Target, a bacterial transcription regulator PadR N-terminal domain-containing protein: MTQRHGFIGEFEQMVLLAVLQLGTAAYGPDISDELEQKANRRVSRGALYSSLDRLKHKGFLRWEIEGATSERGGHPKRRFEVTPAGLKALRAAHQALANLTAGLEEVLG

Starting antibody Fv: VH: EVQLVESGGGLVQPGGSLRLSCAASGFDLLDYYIHWVRQAPGKGLEWVAYILALINKTSYADSVKGRFTISADTSKNTAYLQMNSLRAEDTAVYYCARKGVSPKSGLDYWGQGTLVTVSS VL: DIQMTQSPSSLSASVGDRVTITCRASQSISNFLAWYQQKPGKAPKLLIYSASKLQSGVPSRFSGSRSGTDFTLTISSLQPEDFATYYCQQSKGKGNRLTFGQGTKVEIK

A model of the two together, with the target as the first chain:
């Protein structure tokens, strides 16, 4: 007997959070930088793009190609966005953690 | 039924302070950006600030940065705009509005607005 | 910040007229543009998002289009309830900062 869950792993949560923080600037290299700067998490390019692809397959991310002529660099880029399903999954994970940390504020800060 | 209701507007002297509230109902505030947009009498719309409470992401227009602070109380499903060091040019109707997390979304629901008058 | 230049500032039109309002962005904003209608004493109402997507409940006589950094709101056959002020708004700006055009007042001839 299984209940329906909005499960996402710890790293997947960090990736979704990084995409939300970056907003209109959520490109692969920027997501990598955000994870390192804000979460002290170094991630290989391969591991990051593998996670982004898994999150897209789960329906928690989507991307669009931005044309080369819209930017100086001349090459198309994928811009990532959190989907409504991804936001719900992320929020469920955050609520679960909040419930488990209730009353622990003195210990956790 | 999605609703946003502003309150807390009024008459205040220059240099004074005022706190606006944006009470949300029919949706969870955590799922959306909440924006404040103001409109001076007879003028156009001016964006003021936003909060995305889920990740405590905030931003401010240059005209209010350092004077205004946006916050949220998710247990009350309410956003706040603390306005300090008020100036005559801050006189406006202040609206709160919600926006989805997609950059392409619009401000799909607005409150009725609350008037702030800054006058000697 | 990204400036939105709206034209005309005002126009007079008759019921049944085709009305066109334009906004120009100071830099590329892709399709991160919305259009709003505001009647005196009322809050703005979302008409178009994503440059060309019609908001639910908005009549099909409203349409939006993009050509580069130029955006157009069209009302195909003006109705008495369409006399209002119209605003464009970009959402591509750094840090998800928004800016509005200065508005276009549509008045009855």
């Amino acid at each position: 007997m299984t209940q329906r869950h909005g499960f996402i792993g710890e790293f997947e949560q960090m990736v979704l959070l990084a995409v939300l923080q970056l907003g209109t600037a959520a490109y692969g290299p920027d997501i990598s930088d955000e994870l390192e700067q804000k979460a002290n998490r170094r991630v290989s390019r391969g591991a990051l793009y593998s996670s982004l692809d898994r999150l897209k397959h789960k329906g928690f991310l989507r991307w669009e190609i931005e044309g080369a002529t819209s930017e100086r660099g001349g090459h198309p880029k994928r811009r990532f966005e959190v989907t409504p399903a991804g936001l719900k999954a992320l929020r469920a994970a955050h609520q679960a953690l909040a419930n488990l940390t209730a009353g622990l504020e003195e210990v956790l800060g | 039924e999605v609703q946003l209701v502003e309150s807390g507007g009024g008459l205040v002297q220059p240099g004074g302070s005022l706190r606006l509230s944006c009470a949300a109902s029919g949706f969870d505030l955590l799922d959306y950006y909440i924006h404040w947009v103001r409109q001076a009498p007879g003028k156009g719309l001016e964006w003021v600030a936003y909060i995305l409470a889920l990740i405590n992401k905030t931003s401010y227009a240059d005209s209010v940065k350092g004077r205004f602070t946006i916050s949220a109380d998710t247990s009350k499903n309410t956003a706040y705009l603390q306005m300090n060091s008020l100036r005559a040019e801050d006189t406006a109707v202040y609206y709160c509005a919600r926006k989805g997390v997609s950059p392409k979304s619009g401000l799909d629901y607005w409150g009725q607005g609350t008037l702030v008058t800054v006058s000697s | 910040d990204i400036q939105m230049t709206q034209s005309p500032s005002s126009l007079s039109a008759s019921v049944g007229d085709r009305v066109t309002i334009t906004c120009r962005a100071s830099q590329s904003i892709s399709n991160f543009l919305a259009w709003y209608q505001q009647k005196p004493g009322k809050a703005p109402k979302l008409l178009i998002y994503s440059a060309s997507k019609l908001q639910s409940g908005v009549p099909s006589r409203f349409s939006g289009s993009r050509s580069g950094t130029d955006f157009t709101l069209t009302i195909s056959s003006l109705q008495p309830e369409d006399f209002a002020t119209y605003y464009c708004q970009q959402s591509k700006g750094k840090g998800n900062r928004l800016t509005f055009g200065q508005g276009t007042k549509v008045e009855i001839k």

In the starting complex, the heavy chain lay against target helix residues L20, Q21, L87 and R91 and reached strand residues E64 and E81. The light chain met the target loop carrying T24 and Y27, along with strand residues E66 and R79. All structures and binding effects described here were predicted by computation, not measured. Binder residues are labelled heavy or light and numbered sequentially along each chain.

Light S28→T left computed binding about the same, and the starting design remained the incumbent. The serine, in CDR-L1, only grazed target S70, and the threonine kept no steady contact, as suits a position at the edge of the interface.

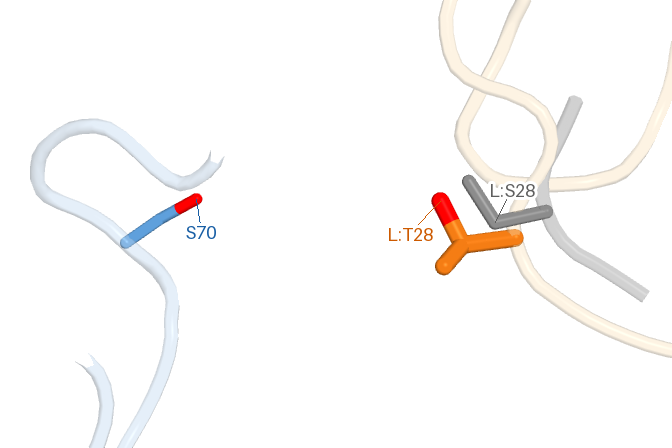
Light S28→T near target S70, with the old side chain in gray, the new one in orange and the target in blue. The close-ups each come from a single predicted structure, whose polar contacts are dashed; the text follows the consensus of the predictions, so the two can differ.

Heavy L54→F increased predicted affinity, and this candidate became the incumbent. The CDR-H2 leucine had scarcely reached target L87 and L90, whereas phenylalanine packed against L20, L87, L90, R91 and H94. The larger ring probably filled a mostly nonpolar patch on the helices, outweighing the loss of packing between heavy D28 and target R91.

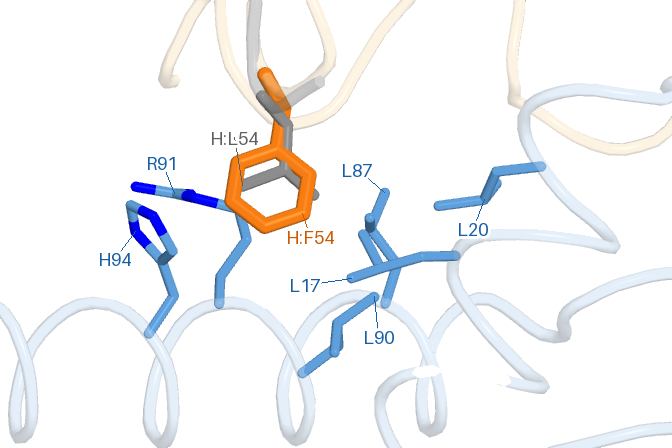
Heavy L54→F among target L17, L20, L87, L90, R91 and H94.

With heavy L52→V, computed binding went down sharply. This CDR-H2 leucine only brushed target L20, and valine made no lasting contact. Heavy K57 also lost its hydrogen bond to the target L20 backbone. So large an effect from so marginal a contact suggested that the leucine supported the shape of its loop in a way that the shorter, β-branched valine could not.

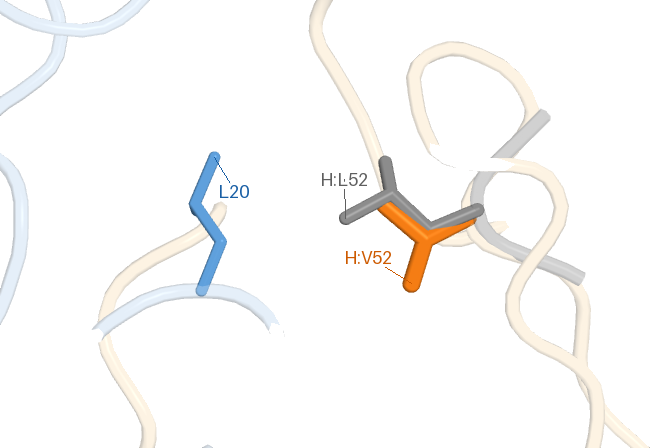
Heavy L52→V beside target L20.

The predicted effect of heavy D31→Q was negative. In the incumbent, this CDR-H1 aspartate formed salt bridges with target K88 and R91. Glutamine rested against target L87 and R91 and hydrogen-bonded to R91, but a neutral amide was apparently a poor substitute for a carboxylate beside these basic residues.

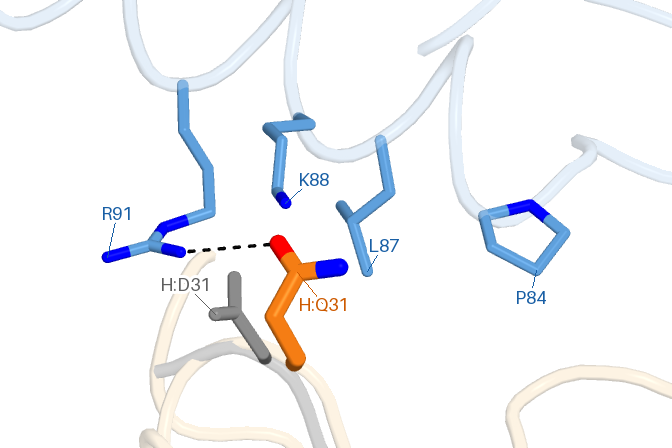
Heavy D31→Q with target P84, L87, K88 and R91.

The candidate carrying heavy D31→V was predicted to bind more weakly than the incumbent. Valine packed against target L87 and R91 but could form neither salt bridge. Since polar and nonpolar replacements both fell short, the negative charge seemed to be what mattered, and the aspartate stayed.

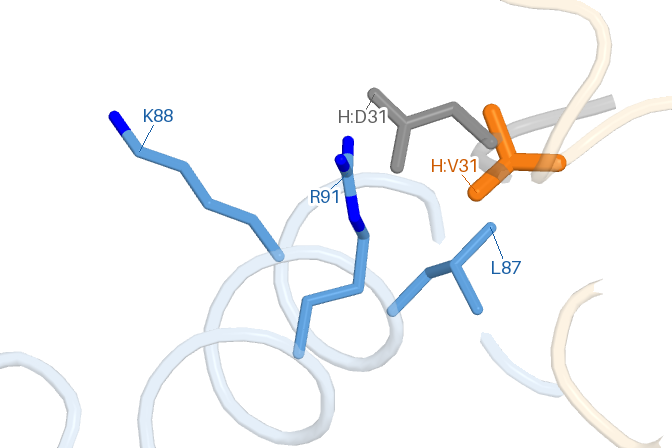
Heavy D31→V with target L87, K88 and R91.

Heavy K57→H + light F32→L made little difference to predicted affinity and was not kept. Histidine stayed against target Q21 but lacked the lysine's hydrogen bonds to the L20 and Q21 backbone. Leucine covered target T24 and R79 as phenylalanine had, and heavy K104 came close to the like charge of target R62. Unless the replacements offset each other, neither those hydrogen bonds nor the aromatic ring was essential.

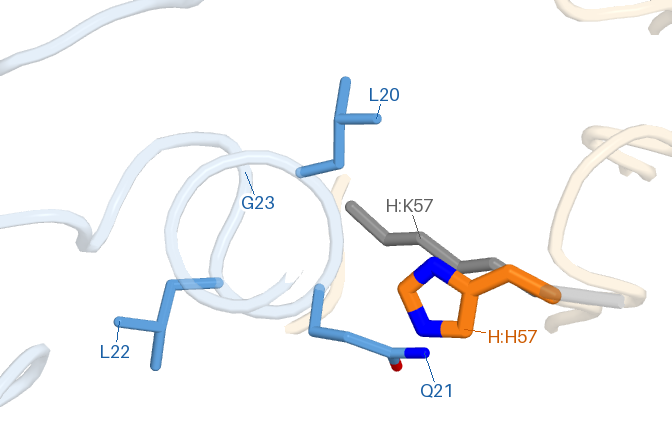
Heavy K57→H alongside target L20, Q21, L22 and G23.

With light N96→D, computed binding went up, and the replacement was carried forward. The CDR-L3 aspartate preserved the asparagine's hydrogen bond to the target T24 backbone and added packing against G23. The two side chains are nearly the same size, so the new charge or a closer fit to the target loop may have helped, although the contacts did not settle the cause.

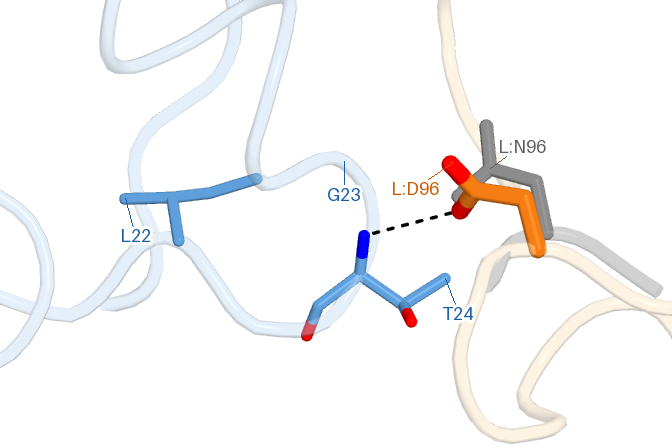
Light N96→D next to target L22, G23 and T24.

Heavy V101→I + light F32→E had a positive predicted effect and gave a new incumbent. In CDR-H3, isoleucine retained the valine's contacts with target L20 and L87 and extended to V82. In CDR-L1, glutamate exchanged the ring's packing against target T24 and R79 for a hydrogen bond to T24 and a salt bridge with R79, though it sat near the acidic E66. Elsewhere, heavy D31 gained packing against target L87, heavy P103 against target R79, and heavy K104 against target E64. Heavy K104 also ceased to lie near the like charge of target R79. This candidate alone could not show which replacement was responsible.

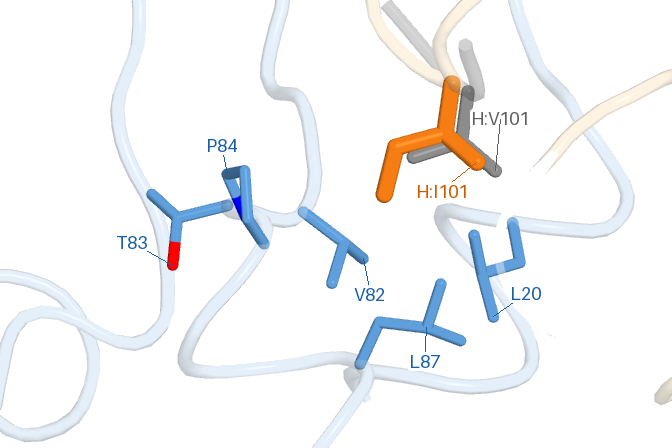
Heavy V101→I among target L20, V82, T83, P84 and L87.

Predicted affinity held about level with light D96→G, and the incumbent kept its aspartate. Glycine gave up the packing against target G23 and T24 and the hydrogen bond to the T24 backbone, leaving only a faint touch on T24. Those contacts therefore seemed dispensable, which made them a doubtful explanation for aspartate's earlier advantage over asparagine.

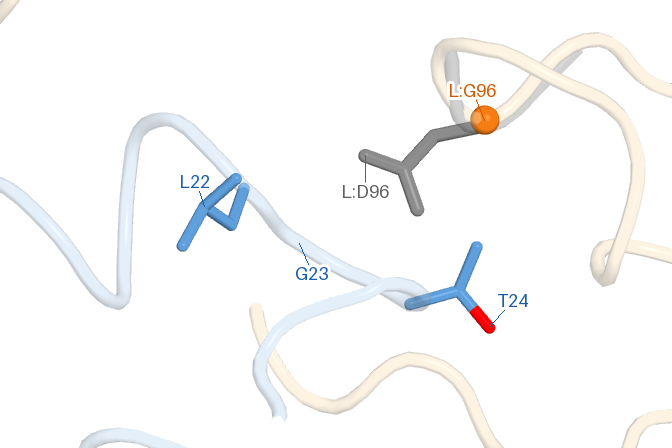
Light D96→G next to target L22, G23 and T24.

Heavy L30→W + heavy I101→W decreased predicted affinity. Heavy W30 kept the leucine's contact with target R91 and added H94. Heavy W101 still met target L20 and L87, reached T83 and P84, and hydrogen-bonded to the backbone of V82 instead of packing against that residue. Meanwhile, heavy P103 lost its packing against target E81. The added bulk may have disturbed the fit despite the new contacts, but the loss could not be assigned to either tryptophan.

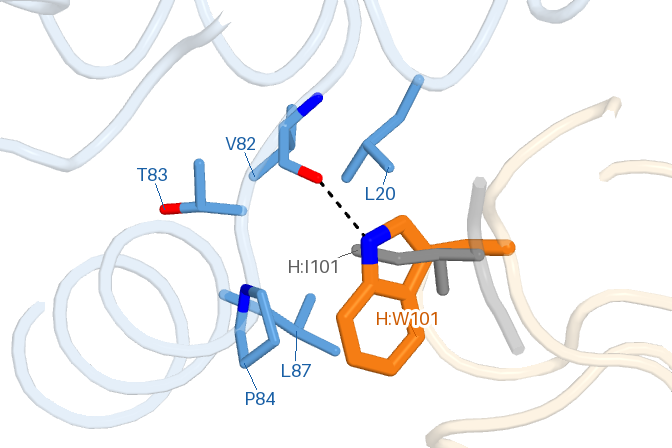
Heavy I101→W among target L20, V82, T83, P84 and L87.

The predicted effect of heavy Y33→F was roughly neutral, so the incumbent stood. The CDR-H1 tyrosine made only glancing contact with target L20, and phenylalanine had no consistent partner. The hydroxyl appeared to contribute little.

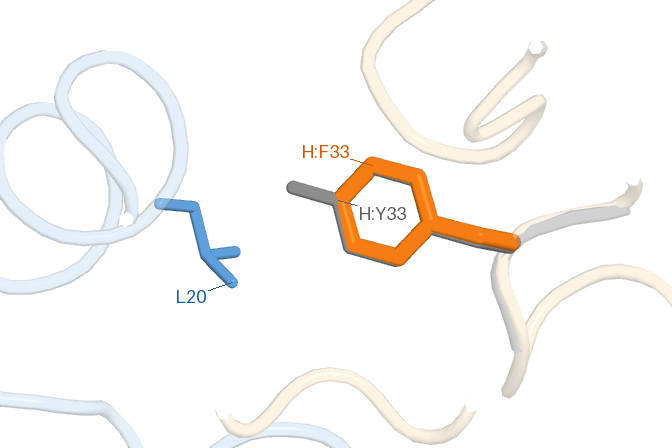
Heavy Y33→F beside target L20.

Heavy I101→V, a return to the starting residue, left computed binding essentially unchanged, and isoleucine was retained. Valine still packed against target L20 and L87 but no longer against V82, and heavy D31 lost its packing with target L87. Because undoing this half of the earlier pair cost so little, light F32→E was the likelier source of that gain, perhaps through its salt bridge with target R79.

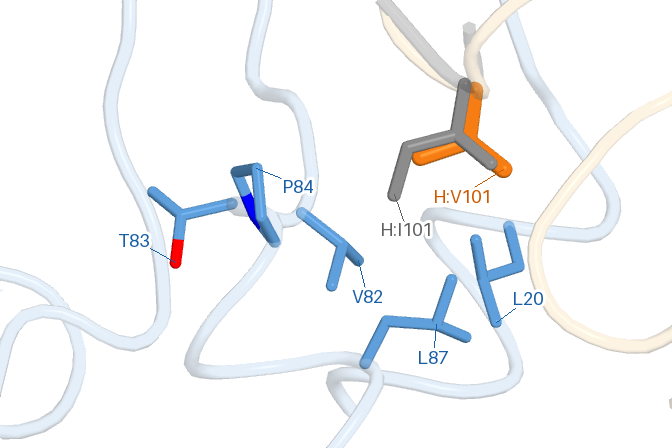
Heavy I101→V among target L20, V82, T83, P84 and L87.

The candidate with heavy K57→R + light D96→T was predicted to bind far more weakly. Arginine maintained the packing and backbone hydrogen bond at target Q21 but lost the bond to L20. Threonine lay against target T24 without the aspartate's hydrogen bond or its G23 contact. The backbone of light G93 gained a hydrogen bond to target T24, while light E32 lost its own. Packing also disappeared between heavy D31 and target L87, and between light S30 and target E66. Earlier candidates had shed hydrogen bonds at both replaced positions at little cost, so a wider shift of the interface was a more plausible cause. Neither replacement was tested alone.

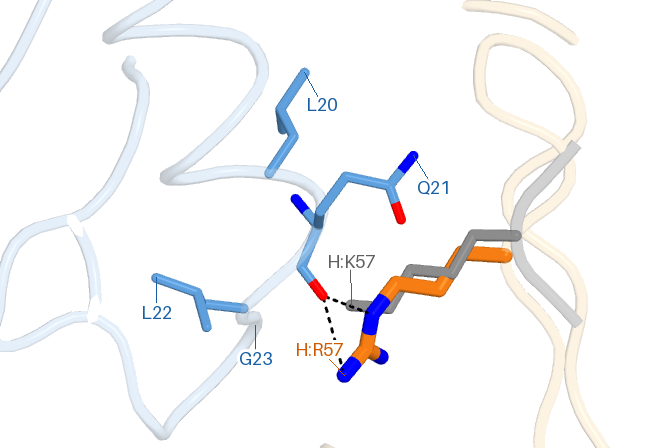
Heavy K57→R alongside target L20, Q21, L22 and G23.

Light S30→D brought no clear change in predicted affinity and was not adopted. Both serine and aspartate packed against target E66, but aspartate also placed a negative charge beside it. Any repulsion appeared small, possibly because solvent screened it.

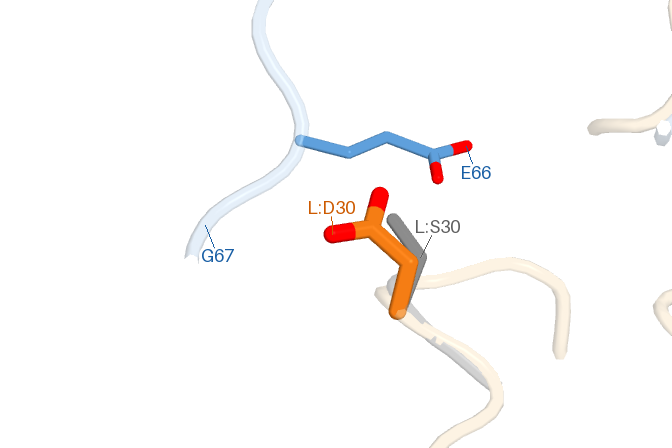
Light S30→D near target E66 and G67.

Heavy L52→D had a strongly negative predicted effect. The leucine had lightly touched target L20, but the aspartate candidate could not be placed reliably on the target, so no new contacts were available to explain the result. Taken with the valine result, it suggested that this position needed both the shape and the nonpolar character of leucine.

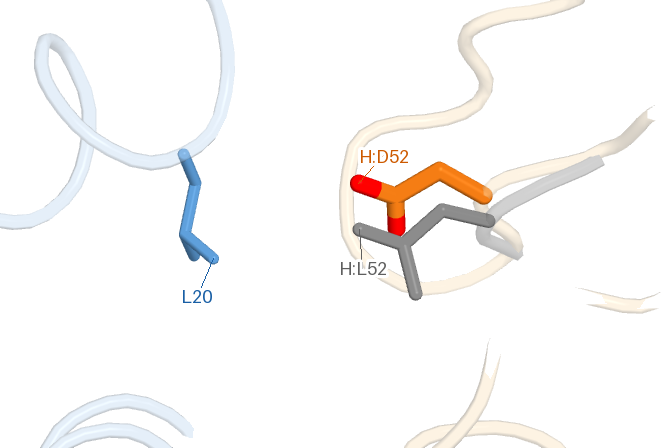
Heavy L52→D beside target L20, with the candidate superimposed on the incumbent's pose.

The best design overall carried heavy L54→F + heavy V101→I + light F32→E + light N96→D. It was predicted to bind far more tightly than the starting design, and its interface was modelled with confidence.

Final antibody Fv: VH: EVQLVESGGGLVQPGGSLRLSCAASGFDLLDYYIHWVRQAPGKGLEWVAYILAFINKTSYADSVKGRFTISADTSKNTAYLQMNSLRAEDTAVYYCARKGISPKSGLDYWGQGTLVTVSS VL: DIQMTQSPSSLSASVGDRVTITCRASQSISNELAWYQQKPGKAPKLLIYSASKLQSGVPSRFSGSRSGTDFTLTISSLQPEDFATYYCQQSKGKGDRLTFGQGTKVEIK

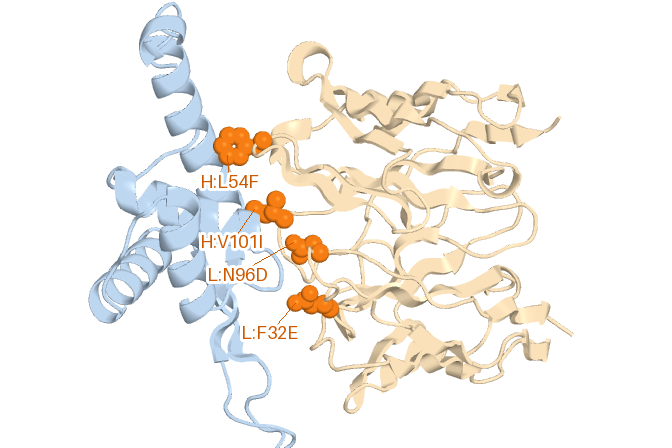
The whole final complex, with the target in pale blue, the binder in pale orange and side chains that differ from the start as orange spheres.

On this target, the predictions favored nonpolar side chains over the helical patch around L20, L87 and L90, with complementary charges nearby. That meant phenylalanine at heavy 54, isoleucine or valine at heavy 101, and leucine at heavy 52 despite its slight direct contact. Acidic side chains were favored at heavy 31, facing target R91, and probably at light 32, facing target R79. Light 96 did about equally well with aspartate or glycine. Heavy K57 hydrogen-bonded to the target backbone, although histidine was tolerated there in a paired replacement. Salt bridges from heavy D28 to target R91, heavy K104 to target E64 and light K92 to target E66 were present in both the starting and final designs but went untested.

The predictions argued against valine or aspartate at heavy 52, removing the charge at heavy 31, placing tryptophans at heavy 30 and 101 together, and combining arginine at heavy 57 with threonine at light 96.